The starting design is an antibody Fv with no settled place on its target, a DUF6894 domain-containing protein from the Rhizobium/Agrobacterium group. The structures and binding effects described here are a prediction model's educated guesses, not measurements.

Target sequence: MTEFYFNIVTAAGTILDDEGTDLRDLDIAQTQAVKDVRALMSDAILGGRDISGRVVEICDSSGEVLRTVPFMDTFTRES

Starting design: VH: EVTLKESGPALVKPTQTLTLTCTFSGFSLDTYGNAVGWIRQPPGKALEWLANITSNDKKYYNPSLKNRLTISKDTSKNQVVLTMTNMDPVDTATYYCARIKSAGFDVWGQGTMVTVSS VL: DIQMTQSPSSLSASVGDRVTITCLASEDVKYLLAWYQQKPGKAPKLLIYAAFLLQSGVPSRFSGSGSGTDYTLTISSLQPEDFATYYCQQSEDYPWTFGGGTKVEIK

Predicted structure:
């Protein structure tokens, strides 16, 4: 188990994950991030907002970026 | 304003040990998400990564130079020190320190030219 | 080690041209890719991080794109001050590695 931090880079700045989450590995952390991002975008679309320009940075406890998950990479555009 | 500056000798003889100091201001290396790295560039050639040190004192070295490099920090002085042993004329290069944030070298020092020659 | 291959190694273009520089990684770098501009006698300057995020203070004519192993820096309308050498760099795995550089010359 490793503690991962899911920070969100937005146009207005970075939203820090102060709690962290214990997960087995980085691949599982990415899978969790993809699910959470899709939920966030679904809620945003219902409010008439496009937040697909955001990025999750999956970080360790020092803030080193281990992986990025762009919001726009979590879904496939048709056509 | 974030700044970094490299200091150390301009001329080193073969086999000697090079010690370079990076003095920075405008950020703390104890602050989450900050790290410092060293990069060198031989004249007319591409950039080469040397070493990183993180806010929680993790250290990473280029394995082609691993046994020659040592990186350390003194956060009370806002300094990072790189030591490189057994210098050779092929190590002649400009040496840069740079801040790491979001996995990029977002602010660089001006660089210091180190010539290795008899 | 992840090798970064830039192409072209040099190019000449006119002011106003659209310029494209490609960086090919030997392994998937998962968007952990940065682009730097370096002018003669100067330190590199970060342009793009996370493959497509524009660094503060960088003109919007610069953009990054790509995924997996294939990444691109685009200058939508080349300006005289864009005469420089450009480097890509991956931070997905240690050792961090740079591409060989692309020299952009203005005709």
């Amino acid at each position: 188990m490793t503690e991962f931090y899911f920070n969100i880079v937005t146009a207005a700045g970075t939203i820090l994950d102060d709690e962290g989450t214990d997960l087995r590995d980085l691949d599982i952390a990415q899978t969790q991030a993809v699910k959470d991002v899709r939920a966030l975008m679904s809620d945003a679309i219902l409010g008439g907002r496009d937040i697909s320009g955001r990025v999750v940075e999956i970080c360790d406890s020092s803030g080193e970026v281990l992986r990025t998950v762009p919001f726009m990479d979590t879904f496939t555009r048709e056509s | 304003e974030v700044t970094l500056k490299e200091s150390g000798p301009a001329l080193v003889k073969p086999t000697q040990t090079l010690t370079l100091t990076c003095t920075f201001s405008g950020f703390s290396l104890d602050t989450y998400g900050n790290a410092v790295g060293w990069i060198r560039q031989p004249p007319g050639k591409a950039l080469e990564w040397l070493a990183n040190i993180t806010s929680n004192d993790k250290k990473y070295y280029n394995p082609s130079l691993k046994n020659r490099l040592t990186i350390s920090k003194d956060t009370s002085k806002n300094q990072v020190v790189l030591t490189m042993t057994n210098m050779d004329p092929v190590d002649t290069a400009t040496y840069y320190c740079a801040r790491i944030k979001s996995a990029g070298f977002d602010v660089w020092g001006q660089g210091t030219m180190v010539t290795v020659s008899s | 080690d992840i090798q970064m291959t830039q192409s072209p190694s040099s190019l000449s273009a006119s002011v106003g041209d659209r310029v494209t520089i490609t960086c090919l990684a030997s392994e998937d770098v998962k968007y952990l890719l940065a682009w730097y501009q370096q002018k003669p006698g100067k330190a590199p300057k970060l342009l793009i991080y996370a493959a497509f995020l524009l660094q503060s203070g960088v003109p919007s004519r610069f953009s990054g794109s790509g995924s997996g192993t294939d990444y691109t820096l685009t200058i939508s309308s080349l300006q005289p001050e864009d005469f420089a050498t450009y480097y890509c760099q991956q931070s997905e795995d240690y050792p961090w590695t740079f591409g060989g550089g692309t020299k952009v010359e203005i005709k």

Residues are numbered sequentially along each chain, not by an antibody scheme. Each mutant is built on the baseline, the best design so far.

## Mutant 1: VH N56K and VL L32E

After VH N56K and VL L32E, the predicted affinity is lower. The changes add a positive charge to CDR-H2 and replace a hydrophobic side chain in CDR-L1 with an acid. Neither design docks convincingly, so contacts cannot explain the decline.

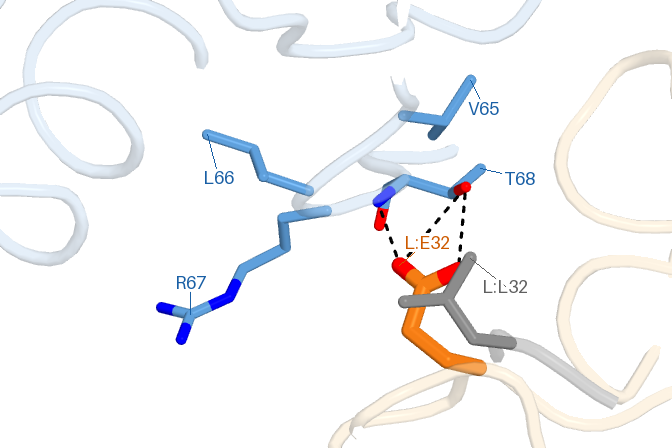
VL L32E, with the old side chain in gray, the new one in orange and target Val65, Leu66, Arg67 and Thr68 in blue. Here and below, any dashes link polar atoms that lie close in one sampled model; only those that persist from model to model count as bonds in the text.

## Mutant 2: VL Y31H

The short version for VL Y31H: worse predicted binding. Histidine gives CDR-L1 a smaller, more polar ring, which may offer less packing surface, but the pose remains uncertain.

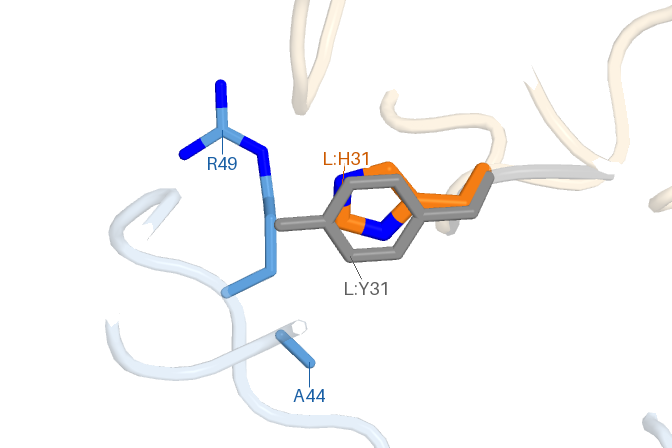
VL Y31H with target Ala44 and Arg49, the old binder laid onto the new pose.

## Mutant 3: VH Y32R and N56K

Relative to the baseline, VH Y32R with VH N56K is predicted to bind worse. CDR-H1 loses an aromatic ring, and both it and CDR-H2 gain positive charge. There are no reliable contacts to interpret, and either change could be responsible.

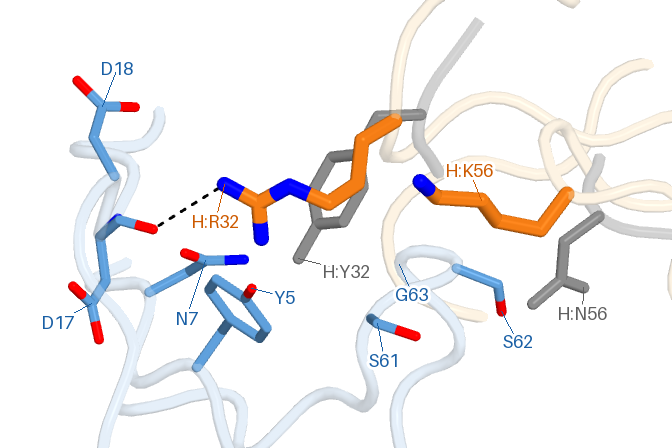
VH Y32R and N56K with target residues including Tyr5, Asn7 and Ser61 to Gly63.

## Mutant 4: VH Y32W and VL Y31D

With VH Y32W and VL Y31D, the computed affinity declines. One tyrosine becomes a bulkier aromatic, the other a short acid. The Fv still finds no definite position, leaving the cause unclear and the starting design as the baseline.

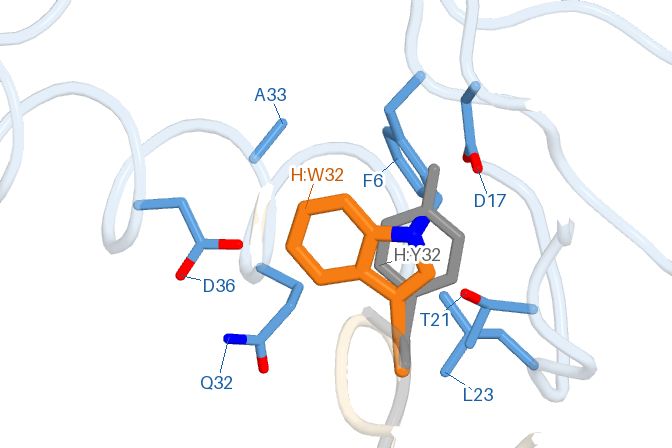
VH Y32W with target residues including Phe6, Leu23 and Asp36, the old binder laid onto the new pose.

## Mutant 5: VH T54Y and VL E92Y

After VH T54Y and VL E92Y, the predicted affinity is far higher, and both changes are kept. A well-defined pose now appears. VH Tyr54 in CDR-H2 rests against target Glu64, while VL Tyr92 in CDR-L3 grazes target Arg67.

Tyrosine reaches farther than threonine and offers a broad face for packing. Removing a glutamate may also suit a target rich in acidic residues. Because the changes arrive together, neither can claim the gain alone.

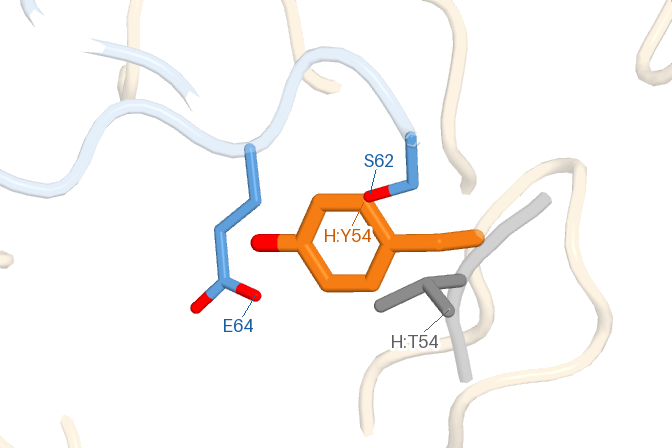
VH T54Y with target Ser62 and Glu64.

## Mutant 6: VH N56K

The short version for VH N56K alone: better predicted binding, so it joins the baseline. VH Asn56 lies against target Ser62, whereas the lysine only brushes target Ser61. Nearby, VH Ser55 gains a hydrogen bond to the backbone of target Ser62 as VH Gly33 loses one.

The benefit may come from this rearrangement, or from positive charge near target Asp60 and Glu64. The same change appears in mutants 1 and 3, so their declines presumably reflect its partners or the earlier background.

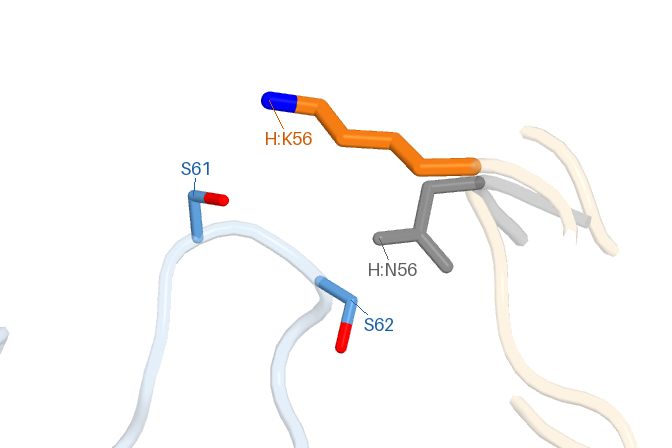
VH N56K with target Ser61 and Ser62.

## Mutant 7: VL K30D

Relative to the baseline, VL K30D is expected to bind far worse. VL Lys30 in CDR-L1 makes only glancing contact with target Arg67 and Thr68, yet with aspartate the whole pose becomes uncertain. Such light contacts do not explain the drop. Added negative charge facing an acidic target is one possible cause.

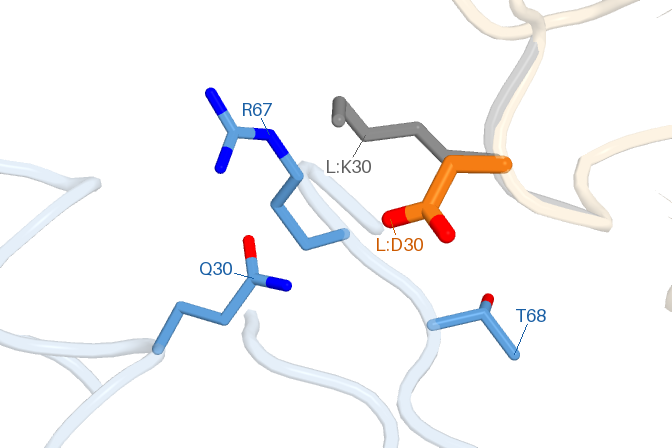
VL K30D laid onto the earlier design's pose, with target Gln30, Arg67 and Thr68.

## Mutant 8: VL K30G

The VL K30G mutant's computed affinity is about on par with the baseline, which stays as it is. Glycine just reaches target Thr68. Elsewhere, VH Gly33 regains its backbone hydrogen bond with target Ser62, VH Lys56 settles against target Ser61, and VL Tyr92 against target Arg67.

The VL Lys30 side chain thus looks dispensable, suggesting that the trouble in mutant 7 is the aspartate itself.

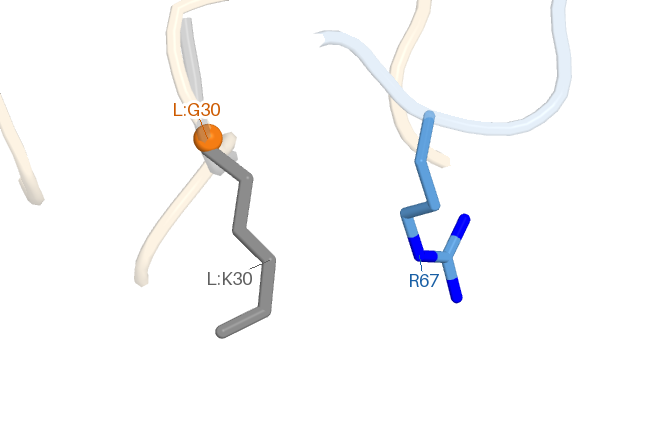
VL K30G with target Arg67.

## Mutant 9: VH G33H

After VH G33H, the expected affinity is far lower. VH Gly33 in CDR-H1 skims target Ser62 and Gly63, while histidine leans on target Leu16 instead. VH Lys58 picks up contact with target Ser62, but VH Tyr32 loses its hydrogen bond to target Asn7. There is probably too little room for a ring beside the target loop, so accommodating one disturbs the neighboring tyrosine.

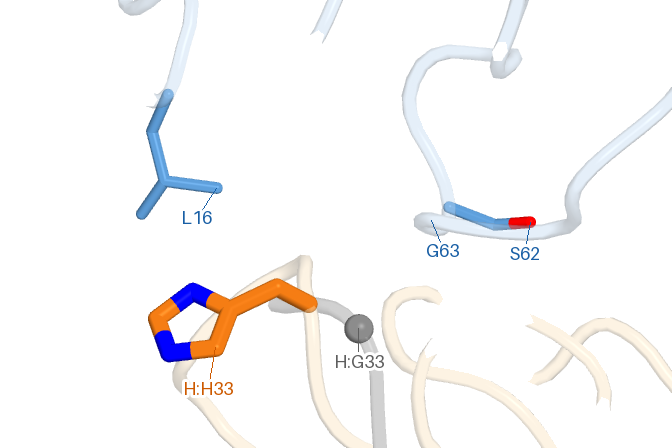
VH G33H with target Leu16, Ser62 and Gly63.

## Mutant 10: VH Y32R and A103R

The short version for VH Y32R with VH A103R: much worse predicted binding. In the baseline, VH Tyr32 nestles against target Tyr5 and Ser61 to Gly63, hydrogen bonding to target Asn7 and the Asp60 backbone. VH Ala103 in CDR-H3 sits on target Val65.

With two arginines, no dependable pose remains. Long, charged side chains could plausibly upset either the aromatic fit or the small hydrophobic contact.

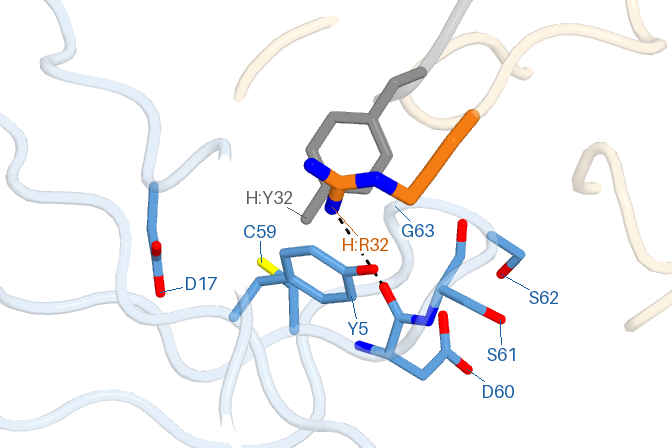
VH Y32R with target residues including Tyr5 and Cys59 to Gly63.

## Mutant 11: VL F52Y and Y94N

Relative to the baseline, VL F52Y with VL Y94N is predicted to bind worse. In CDR-L2, VL Tyr52 keeps phenylalanine's contacts with target Val55 and Pro70, adds target Met72, and hydrogen bonds to the backbone of target Arg54. The VL Lys30 backbone also gains a hydrogen bond to target Thr68.

In CDR-L3, however, VL Tyr94's hydrogen bond to target Glu64 disappears, and the shorter asparagine finds no lasting partner. Losing this tyrosine may outweigh the gains.

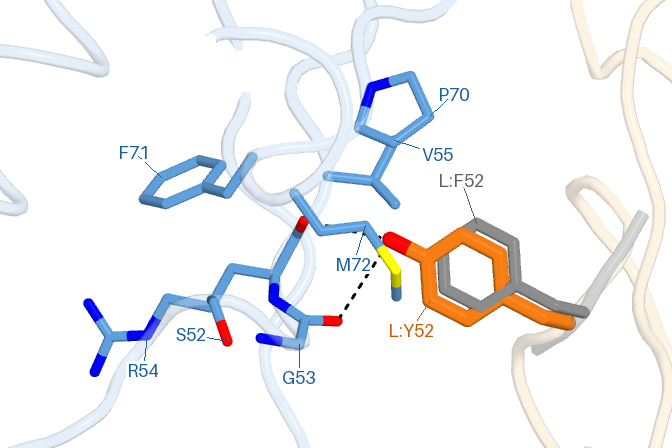
VL F52Y with target residues including Arg54, Val55, Pro70 and Met72.

## Mutant 12: VH Y32R

With VH Y32R alone, the computed affinity falls sharply. The pose again becomes unreliable, this time without any change to CDR-H3. Arginine can donate hydrogen bonds, but apparently cannot replace a rigid ring that fits against target Ser61 to Gly63 while holding a hydroxyl near polar partners.

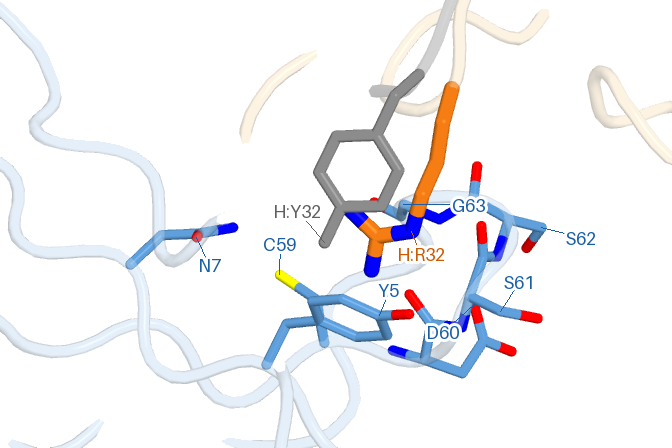
VH Y32R laid onto the earlier design's pose, with target Tyr5, Asn7 and Cys59 to Gly63.

## Mutant 13: VH S102H

After VH S102H, the predicted affinity is higher, and the change enters the baseline. VH Ser102 in CDR-H3 hydrogen bonds to target Glu57. Histidine preserves that bond and also presses against target Val9 and Glu57, both in strands. The likely advantage is extra packing with no polar contact given up.

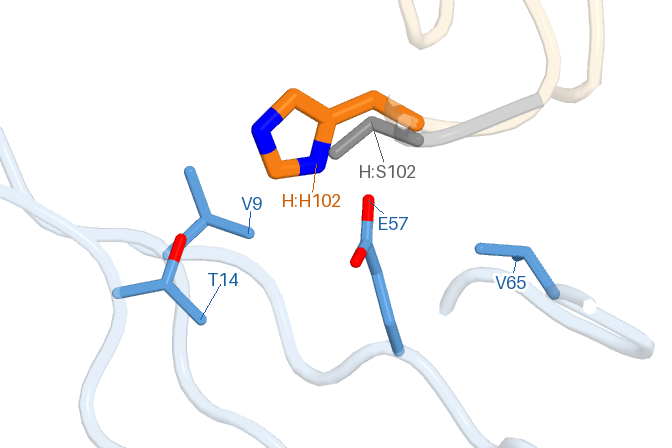
VH S102H with target Val9, Thr14, Glu57 and Val65.

## Mutant 14: VH H102K

The short version for VH H102K: far worse predicted binding. Lysine might seem a natural partner for target Glu57, but it merely grazes that residue and target Thr14, losing histidine's hydrogen bond and packing. VH Lys58 also loses its hydrogen bond to target Ser62 and its packing against target Glu64, although VL Tyr94 now leans on that glutamate. Shape appears to matter more here than opposite charge.

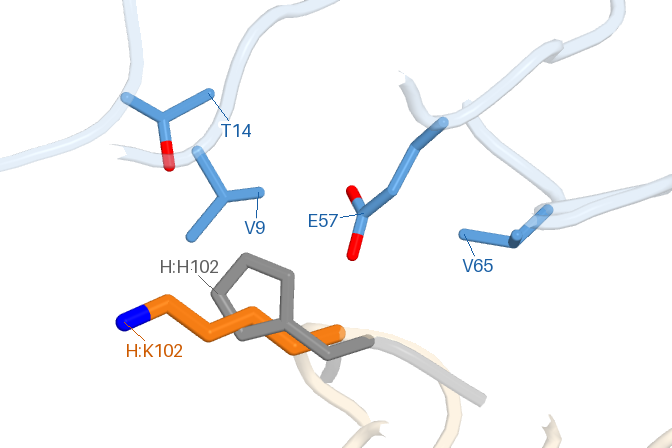
VH H102K with target Val9, Thr14, Glu57 and Val65.

## Mutant 15: VL L32M and F52Y

Relative to the baseline, VL L32M with VL F52Y is expected to bind about the same, and neither change is kept. VL Leu32 contacts target Thr68, while flexible methionine stretches along target Val65 to Thr68. VL Tyr52 retains target Val55 and Pro70 and again bonds to the target Arg54 backbone.

VH Lys56 gains contact with target Ser62, but VL Tyr94 loses its hydrogen bond to target Glu64. The gains and the loss may cancel.

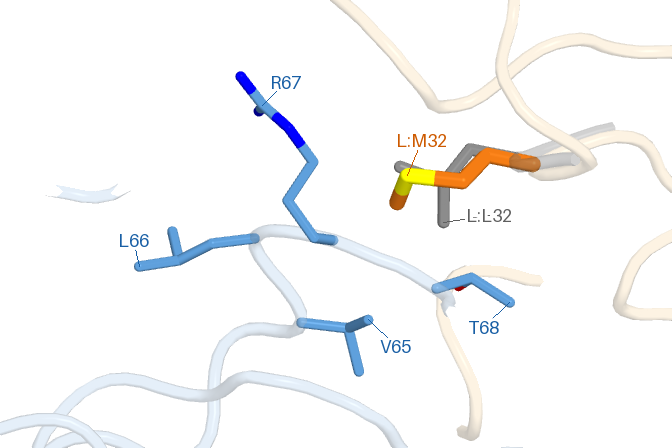
VL L32M with target Val65, Leu66, Arg67 and Thr68.

## What the predictions favor

The best design is mutant 13, carrying VH T54Y, N56K and S102H plus VL E92Y. It has a confidently modelled interface and is predicted to bind far better than the start.

Final design: VH: EVTLKESGPALVKPTQTLTLTCTFSGFSLDTYGNAVGWIRQPPGKALEWLANIYSKDKKYYNPSLKNRLTISKDTSKNQVVLTMTNMDPVDTATYYCARIKHAGFDVWGQGTMVTVSS VL: DIQMTQSPSSLSASVGDRVTITCLASEDVKYLLAWYQQKPGKAPKLLIYAAFLLQSGVPSRFSGSGSGTDYTLTISSLQPEDFATYYCQQSYDYPWTFGGGTKVEIK

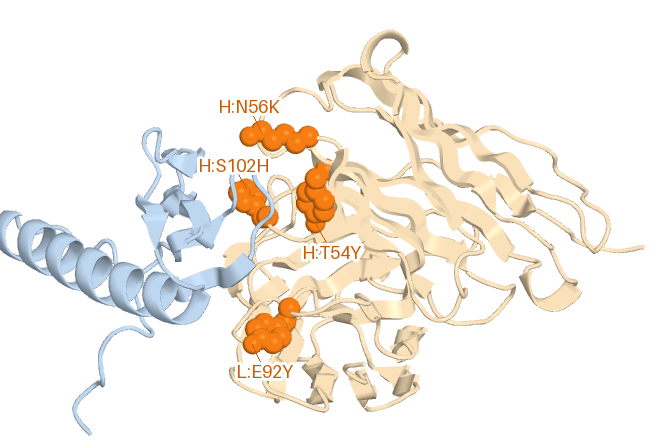
The final complex, with the target in pale blue, the binder in pale orange and side chains that differ from the start as orange spheres.

The predictions favor surrounding the target's Asp60 to Glu64 loop with tyrosines and lysines. VH Tyr32 packs and hydrogen bonds there, while tiny VH Gly33 and polar VH Ser55 bond to the target Ser62 backbone. VH Lys56 engages target Ser61, and VH Lys58 forms salt bridges with target Asp60 and Glu64. VH Tyr54, VH Tyr60 and VL Tyr94 gather around that same glutamate.

On the strands, they favor a hydrogen-bonding ring, VH His102, against target Val9 and Glu57. Hydrophobic side chains pack nearby: VH Ala103 on target Val65, VL Leu32 on target Thr68, and VL Phe52 and Leu53 on target Val55. VL Tyr92 meets target Arg67, and VL Tyr31 spans target Pro70 and Asp73.

The predictions argue against arginine at VH 32, bulk at VH 33, lysine at VH 102 and aspartate at VL 30, and more tentatively against replacing VL Tyr31 or Tyr94. Even on this acidic target, positive charge seems to help only where it does not displace a well-fitted ring.